# Refining a minibinder against a Tenacibaculum maritimum lipoprotein

The starting design is a 76-residue minibinder that lays its second helix across the target, a probable lipoprotein from Tenacibaculum maritimum. All structures here are computed, and every change in binding is a model's prediction rather than a measurement.

Target sequence: MKNRINILLAFMLIAISCKAQNIDNIIADYITNLKQFDVQNNKMILIEENFDDFYNKIMDKWKVYNQDQCIQAINILKEVTKDNKNQRNRIKVVEFFTTLLSSDSLRIRSAVLTPLTVYRLSDYKKEAKNNIEKLFDITNEIYLRSEIYKLAGFLQLQEAERYLIERYFNKREKADRWNAMLSLARMGNKKALDFCIRKMKKDISKQNKFGYPSNIEEDAYYIRQPETLNLLLKISGNKSLVSDISKPSVKSNLGHLALSYVEISITNFPSRLYKEEGKSYEERIRLIEKWLKENKNNLILNKGIY

Starting binder: MTLIQKLEEFIKEQLKEVIPDKEEEVYDVLVLKMMKPYSKFASFNKLDIFSKENFKLFLKHKGDNVLPDGIEVKGL

This is the structural model for those sequences.
């Protein structure tokens, strides 16, 4: 009994030391030395199994990291938590990222906005929501205002809604107005929704040289209301090629992008209609359009994602 | 240099010309805002993405959708 316990304790101490050394090596390589982080399963699994140690070590070094190291840490924290089954890790990272929206560094404030959009509504607890809502009392954020507006719309923040109505309906402010209206439309404001739909329909109807809006499919998807599903279906019939930002030389079909946004928007989406064998792409769109009309009172929209 | 890096550098050079006298990090943020919308604009309209004139055309027609409040743009 005494020898078995000593052997088990020795194995436990060796295992703990190996894991701590492996986390230290990951931080040194990929954060301190800015080595390009690849998404290998074993490194992500090791970080997931030791997330508190990984996180605490990053926090201990945060004040001595330069901006590039901070941004690399933000990206790694996002990658290891965005699909992580452990919600507590996602909640912790979301709370930390929302504190960084008040950083003195524009680069750091900018670096957390896109990562914040990969988390679910349920990953935002009261503190994270408060950190974002406080930004609406601060008037000097010029460069990131639109992104903050859309994040607040996703989160359904009451003070943000009040601020946006006062500024853009009552005072009729024009700057950043489109993204303010997107945010209000996402929150269910009917006047903003009607404005957005009218503008998107006008842009779609322009067949002339510069009629295509730069982000119309993404904006219609962002609004997450039944009315914009019909716009996405109309765009789905458009087979124009659009380059992906990550692959400028590779083109993607705009219609396929818009149709995937319809699928993602609807929790009870009939995926069999989308992939039904023997049906043309145009037939699938018509079937989905018919289904939407027949089920418009039974739609469950996925408002829990950005 | 990758194609993405070339596009980032191109957009940054154009922004410095039409929105002068900003700190470097402002241009980095503006480049991030414009990469996707400009790429889609150029692709949809079959325009050369590395053309100075096409970037100015993008700002002229879509600038209100991508530029922050209070930014003055010169030379459009």
């Amino acid at each position: 009994m005494k020898n078995r316990i000593n052997i088990l304790l020795a194995f436990m101490l060796i295992a703990i030391s190996c894991k701590a050394q492996n986390i230290d090596n990951i931080i040194a390589d990929y954060i301190t030395n800015l080595k390009q982080f690849d998404v290998q399963n074993n490194k992500m699994i090791l970080i997931e199994e030791n997330f508190d140690d990984f996180y605490n070590k990053i926090m201990d070094k945060w004040k001595v990291y330069n901006q590039d190291q901070c941004i690399q840490a933000i990206n790694i924290l996002k990658e290891v938590t965005k699909d992580n089954k452990n919600q507590r890790n996602r909640i912790k990272v979301v709370e930390f990222f929302t504190t960084l929206l008040s950083s003195d560094s524009l680069r750091i404030r900018s670096a957390v906005l896109t990562p914040l959009t990969v988390y679910r509504l349920s990953d935002y607890k009261k503190e994270a929501k408060n950190n974002i809502e406080k930004l609406f009392d601060i008037t000097n954020e010029i460069y990131l205002r639109s992104e903050i507006y859309k994040l607040a719309g996703f989160l359904q923040l009451q003070e943000a809604e009040r601020y946006l109505i006062e500024r853009y309906f009552n005072k009729r402010e024009k700057a950043d107005r489109w993204n303010a209206m997107l945010s209000l439309a996402r929150m269910g404001n009917k006047k903003a929704l009607d404005f957005c739909i009218r503008k998107m329909k006008k842009d779609i109807s322009k067949q002339n040289k510069f009629g295509y809006p730069s982000n119309i499919e993404e904006d219609a998807y962002y609004i997450r209301q039944p009315e914009t599903l019909n716009l996405l279906l109309k765009i789905s019939g458009n087979k124009s090629l659009v380059s992906d930002i990550s692959k400028p030389s590779v083109k993607s079909n705009l219609g396929h992008l818009a149709l995937s946004y319809v699928e993602i928007s609807i929790t009870n989406f009939p995926s069999r209609l989308y992939k039904e064998e023997g049906k043309s792409y145009e037939e699938r769109i018509r079937l989905i359009e018919k289904w939407l009309k027949e089920n418009k009172n039974n739609l469950i929209l996925n408002k829990g994602i950005y | 240099m990758t194609l993405i890096q070339k596009l980032e550098e191109f957009i940054k050079e154009q922004l410095k010309e039409v929105i002068p006298d900003k700190e470097e990090e402002v241009y980095d943020v503006l480049v991030l805002k414009m990469m996707k919308p400009y790429s889609k604009f150029a692709s949809f309209n079959k325009l050369d993405i590395f053309s100075k004139e096409n970037f100015k055309l993008f700002l002229k027609h879509k600038g209100d959708n991508v530029l922050p409040d209070g930014i003055e743009v010169k030379g459009l």

Along that helix, the binder's Glu25 rests on target Leu106 and Arg107, Lys33 pairs with target Glu147, and Phe44 lies against target Tyr212 and Ser240. The first helix touches target Pro248, the third covers target Phe210, and the following loop reaches target Tyr143 and Asp176. Each variant is compared with its parent, the best design so far.

## 1. Leu32Ile, Lys33Arg and Phe44Tyr

This variant is predicted to bind less tightly than the parent. All three mutations lie in the second helix. Arg33 keeps the hydrogen bond to the backbone of target Tyr143 but trades the salt bridge with Glu147 for one with Asp176. Tyr44 extends to target Val242 and Leu254, while Ile32 makes no lasting contact. One possible cost is placing tyrosine's hydroxyl near nonpolar side chains. The parent stays.

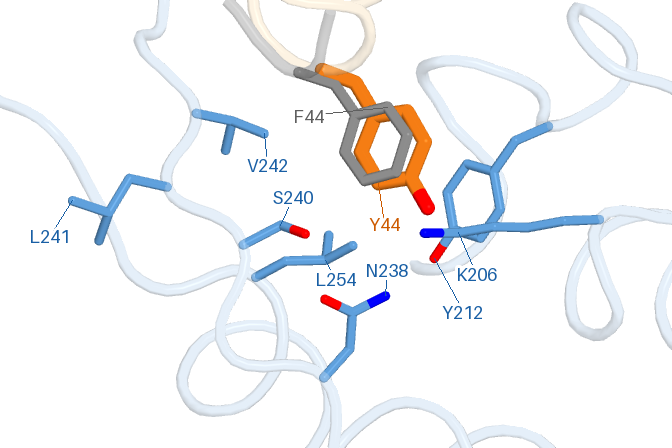
Phe44Tyr near target Tyr212, Ser240, Val242 and Leu254, with the old side chain gray, the new one orange and target residues blue. Only one of the repeated predictions is pictured each time, with dashes for its possible hydrogen bonds; the description keeps to bonds found in a majority of the models.

## 2. Met35Gln and Asn45Asp

Predicted binding is severely impaired, and the model cannot place the binder reliably. In the parent's second helix, Met35 touches target Ile245 and Asn45 touches target Phe210. A polar amide and a negative charge may be poor partners for these hydrophobic residues. Neither mutation is kept.

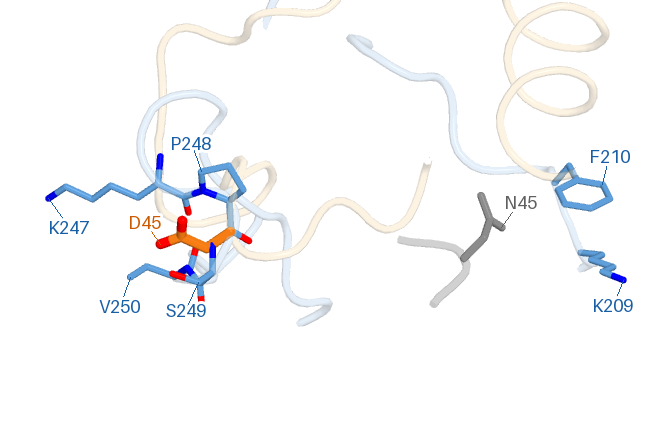
Asn45Asp, laid onto the parent's pose, near target Lys209 and Phe210.

## 3. Glu25Lys and Lys33Tyr

Much of the predicted affinity is lost, and the binding position is again uncertain. Lys25 reverses a charge next to target Arg107, and Tyr33 removes the charge that paired with target Glu147. Either could upset the electrostatic match, and the parent is retained.

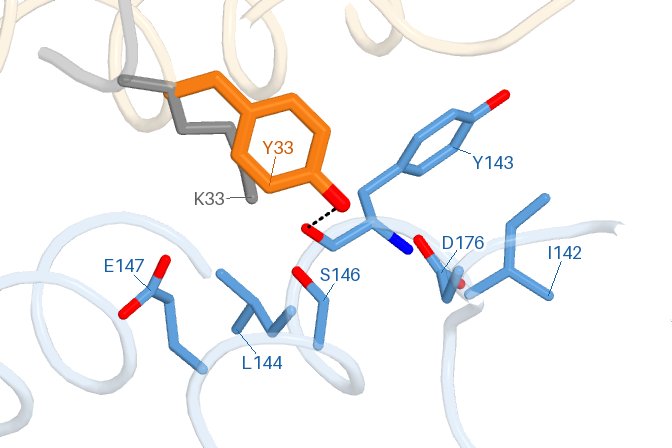
Lys33Tyr near target Tyr143, Glu147 and Asp176.

## 4. Ile4Arg, Glu25Asp and Asn45Met

The binder bearing these mutations is expected to engage the target more tightly. Arg4, in the first helix, gives up isoleucine's contacts with target Ser246 and Pro248. Asp25 remains acidic and stays against target Leu106 and Arg107. Met45 touches target Lys209 as well as Phe210, plausibly offering a better nonpolar surface than asparagine, though its share of the gain is unknown. This variant becomes the parent.

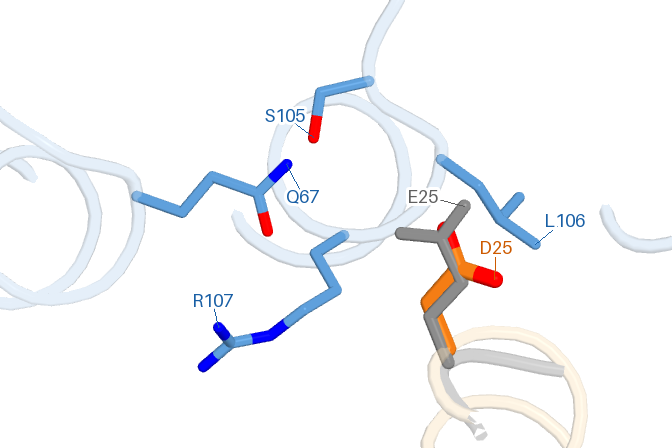
Glu25Asp beside target Leu106 and Arg107.

## 5. Leu3Tyr, Met34Leu and Asn65Met

This variant is modelled as a stronger binder. Leu3 has no stable contact in the current parent, whereas Tyr3 lies against target Ile245 and Pro248. In the third helix, Asn65 only grazes target Ala175, but Met65 reaches Lys174 and Trp178. Position 34 has no regular partner before or after. The added nonpolar packing probably helps, and all three mutations carry forward.

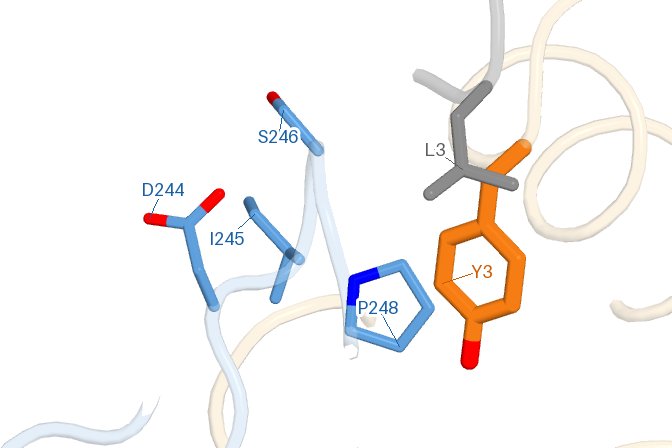
Leu3Tyr beside target Ile245 and Pro248.

## 6. Ser43His, Phe44Ile and Pro68Leu

The model has this variant binding far less tightly. His43 still hydrogen-bonds to target Ser243 but loses serine's bond to that residue's backbone and its contact with Val242. Ile44 retains target Leu254 while losing Gly211, Tyr212 and Ser240. In the loop, Leu68 leaves target Tyr143, where proline sat. These losses could each contribute, and the parent stands.

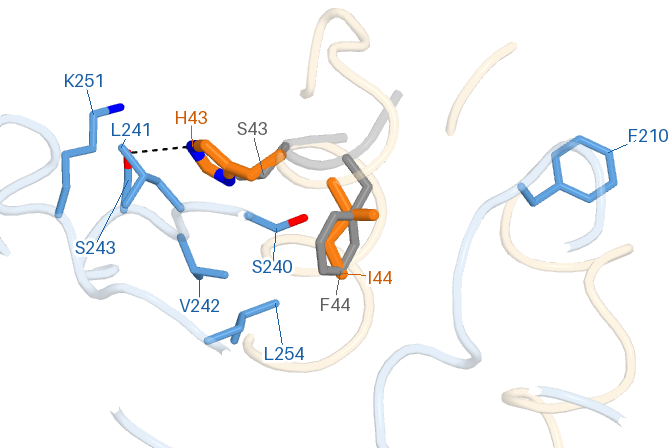
Phe44Ile and Ser43His near target Ser240, Val242, Ser243 and Leu254.

## 7. Asp25Pro, Phe44Tyr and Asp69Glu

Computed binding is sharply impaired. Pro25 keeps its contacts but removes the negative charge near target Arg107. Tyr44 loses target Tyr212 and Leu254. In the binder's loop, Asp69 hydrogen-bonds to the backbone of target Lys174, Ala175 and Asp176, whereas the longer Glu69 keeps only the bond to Ala175, suggesting a poorer fit. The variant is set aside.

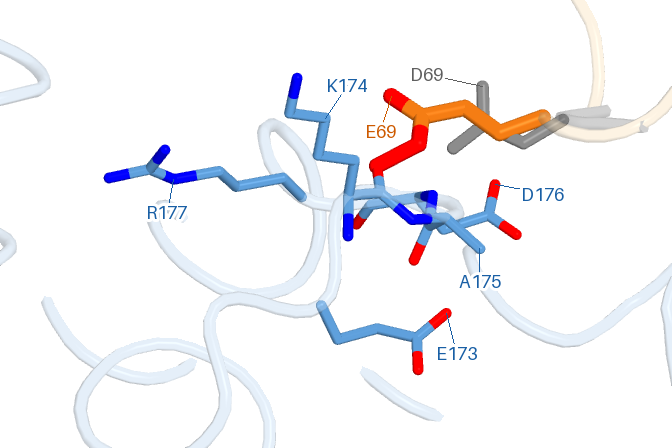
Asp69Glu beside target Lys174, Ala175 and Asp176.

## 8. Val26Met and Phe44Tyr

These mutations bring a large loss of predicted affinity. Met26, in the second helix, adds target Leu106 to valine's contact with Tyr143, and Tyr44 exchanges target Gly211 for Val242. Elsewhere, the binder's Lys40 loses its hydrogen bond to the backbone of target Ser214. The local contacts do not explain so large a drop, although every variant with Tyr44 so far has fared worse. The parent is unchanged.

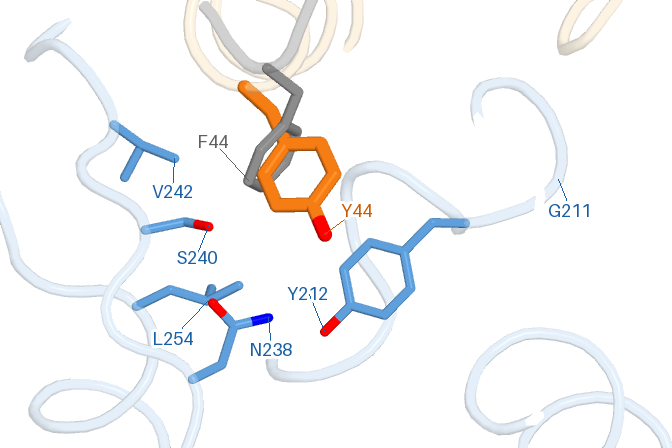
Phe44Tyr among target Gly211, Tyr212, Ser240, Val242 and Leu254.

## 9. Tyr3Trp and Asp69Glu

This binder is predicted to engage the target less tightly. Trp3 stays on target Pro248, but its packing against Ile245 gives way to a hydrogen bond with that residue's backbone. Glu69 forms salt bridges with target Arg145 and Arg167 while giving up aspartate's bonds to the target backbone. The new charge pairs may not repay that loss, and both mutations are dropped.

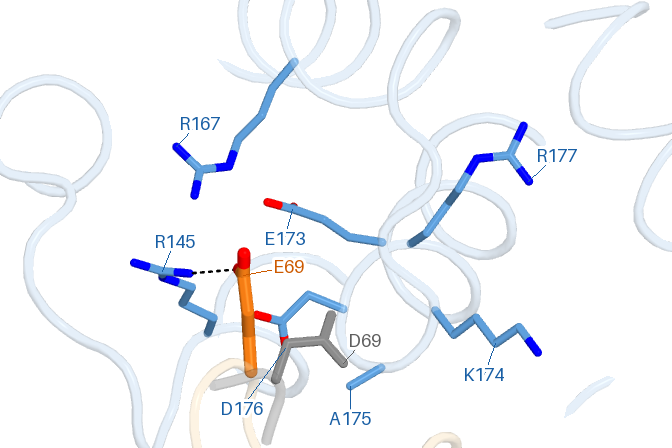
Asp69Glu near target Arg145, Arg167 and Asp176.

## 10. Phe44Glu, His61Glu and Asp69Glu

This variant is a weaker binder in the model. Glu44 touches only target Leu254, bringing a charge to a site that held an aromatic ring. Glu61, in the third helix, rests on target Phe210 as histidine did. Glu69 again pairs with target Arg145 and Arg167, and again lacks aspartate's bonds to the backbone of Lys174 and Ala175. The parent remains.

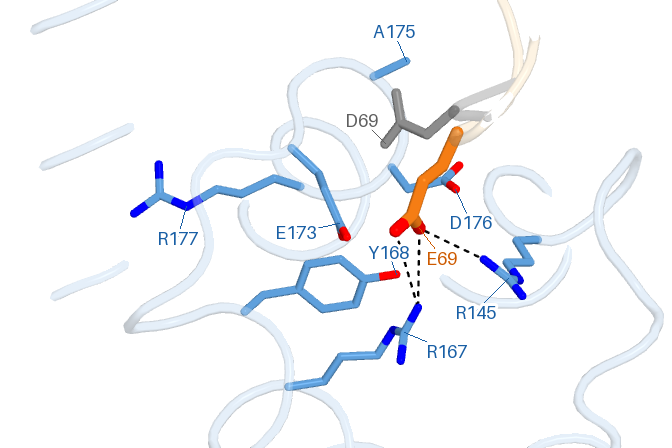
Asp69Glu among target Arg145, Arg167, Glu173 and Asp176.

## 11. Asp25His, Lys62Arg and Val66Thr

This variant is expected to bind much less tightly, and no reliable binding arrangement emerges. His25 removes the acid beside target Arg107. In the parent's third helix, Lys62 only skims the target loop around Tyr212, and Val66 brushes target Ala175. Losing the acid is a plausible cause, as with Lys25 and Pro25, but remains an inference. None is carried forward.

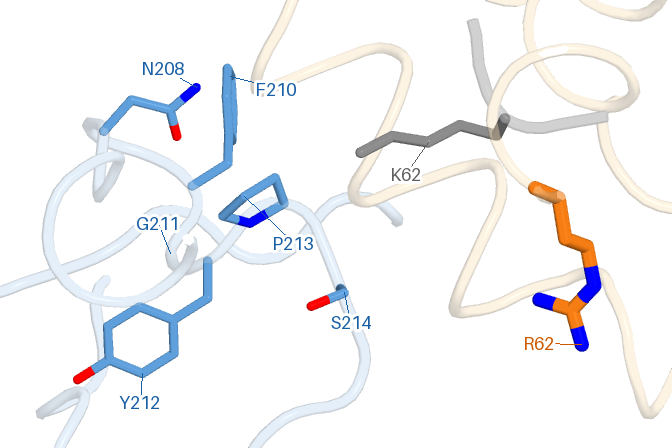
Lys62Arg near target Phe210, Tyr212 and Ser214.

## 12. Phe44Met and Leu67Met

Predicted binding is improved. Met44 gives up target Tyr212 but keeps Gly211, Ser240 and Leu254, and adds Gln207, Pro213 and Val242. The binder's nearby Lys40 gains a hydrogen bond to target Gln207, while Phe41 and Met45 leave target Phe210. Loop residue 67 hardly touches target Ala175 in either form. A flexible, unbranched, nonpolar side chain at 44 is therefore the likelier source of the gain. This becomes the new parent.

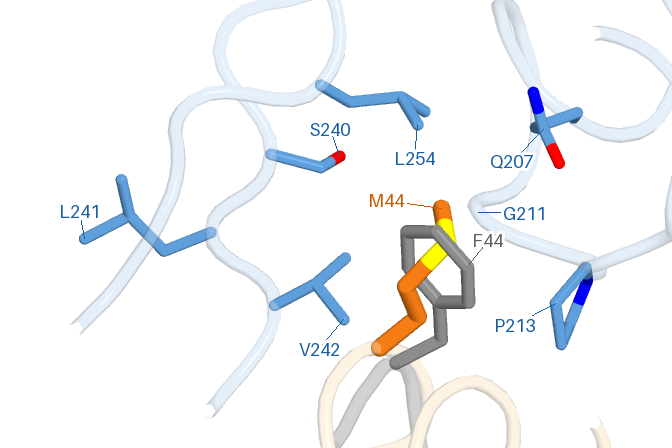
Phe44Met among target Gln207, Pro213, Ser240, Val242 and Leu254.

## 13. Lys33Trp and Ile71Val

Predicted affinity falls steeply. Trp33 lies against target Leu144 and Glu147, but loses lysine's salt bridge and its hydrogen bond to the backbone of Tyr143. In the loop, the smaller Val71 still touches target Tyr143. As with Arg33 and Tyr33, losing the charge pair with Glu147 may be the cost. The parent is kept.

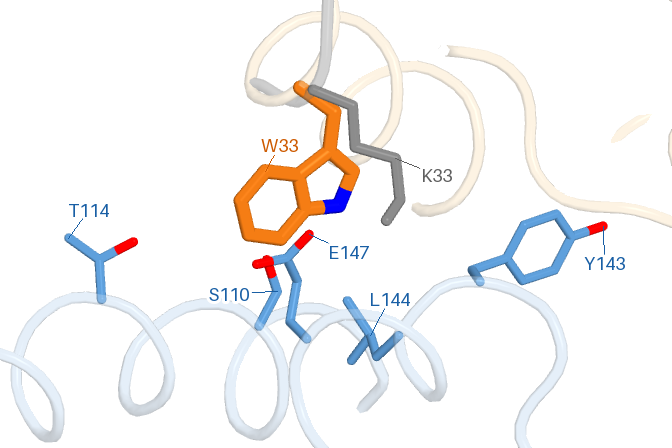
Lys33Trp beside target Tyr143, Leu144 and Glu147.

## 14. Arg4Ser, Ser39Tyr and Met45Phe

The model expects this binder to hold the target less tightly. Position 4 remains marginal to the interface. In the second helix, Tyr39 builds on serine's faint contact, packing along target Ser243 to Ile245 and adding hydrogen bonds. Phe45 shifts from target Pro213 to Lys209 and Phe210, while the binder's Lys40 loses target Gln207 and Pro213. That rearrangement may outweigh the new contacts, and the parent stays.

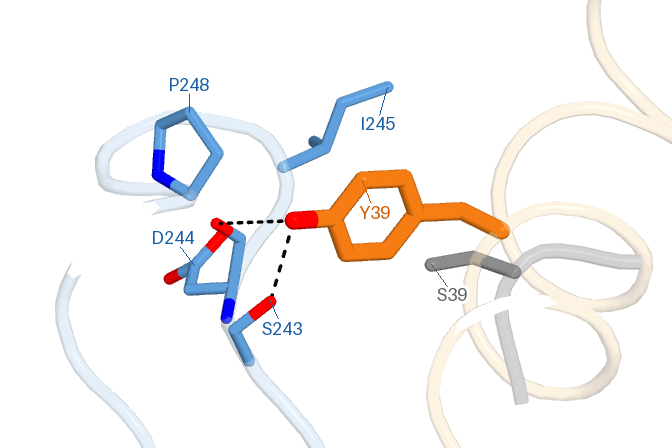
Ser39Tyr beside target Ser243, Asp244 and Ile245.

## What this target wants from a binder

The best design is variant 12, carrying Leu3Tyr, Ile4Arg, Glu25Asp, Met34Leu, Phe44Met, Asn45Met, Asn65Met and Leu67Met. It is predicted to bind far better than the starting design, with a confidently modelled interface.

Final binder: MTYRQKLEEFIKEQLKEVIPDKEEDVYDVLVLKLMKPYSKFASMMKLDIFSKENFKLFLKHKGDMVMPDGIEVKGL

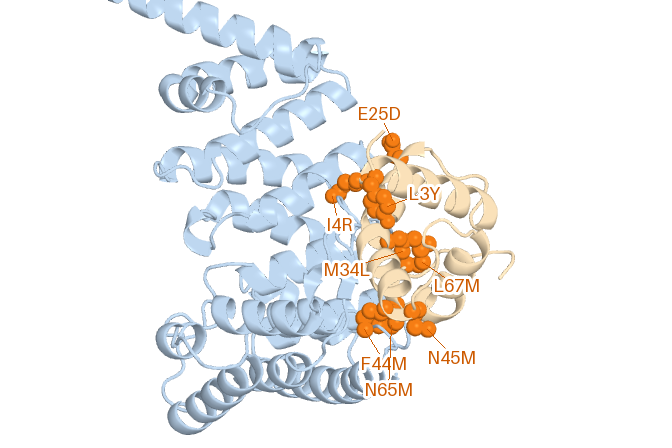
The whole final complex, with the target pale blue, the binder pale orange and side chains that differ from the start as orange spheres.

Because mutations came in groups, the preference at any single position is an inference. The predictions favor flexible nonpolar side chains in the binder: Met44 between target Pro213, Val242 and Leu254, Met45 on target Pro213, and Met65 by target Trp178. They also favor Tyr3 against target Ile245 and Pro248, and keeping Met35 on Ile245 and Val26, Pro68 and Ile71 around target Tyr143.

The favored polar anchors are an acid at binder position 25 near target Arg107, Lys33 opposite target Glu147, and Lys40 reaching target Gln207 and Glu217. The short Ser43 and Asp69 both hydrogen-bond to the target backbone.

The predictions argue against tyrosine, isoleucine or glutamate at 44, replacing Lys33, removing the acid at 25, and enlarging Ser43 or Asp69. Extra contacts alone are a poor guide, since several variants gain them while predicted binding weakens.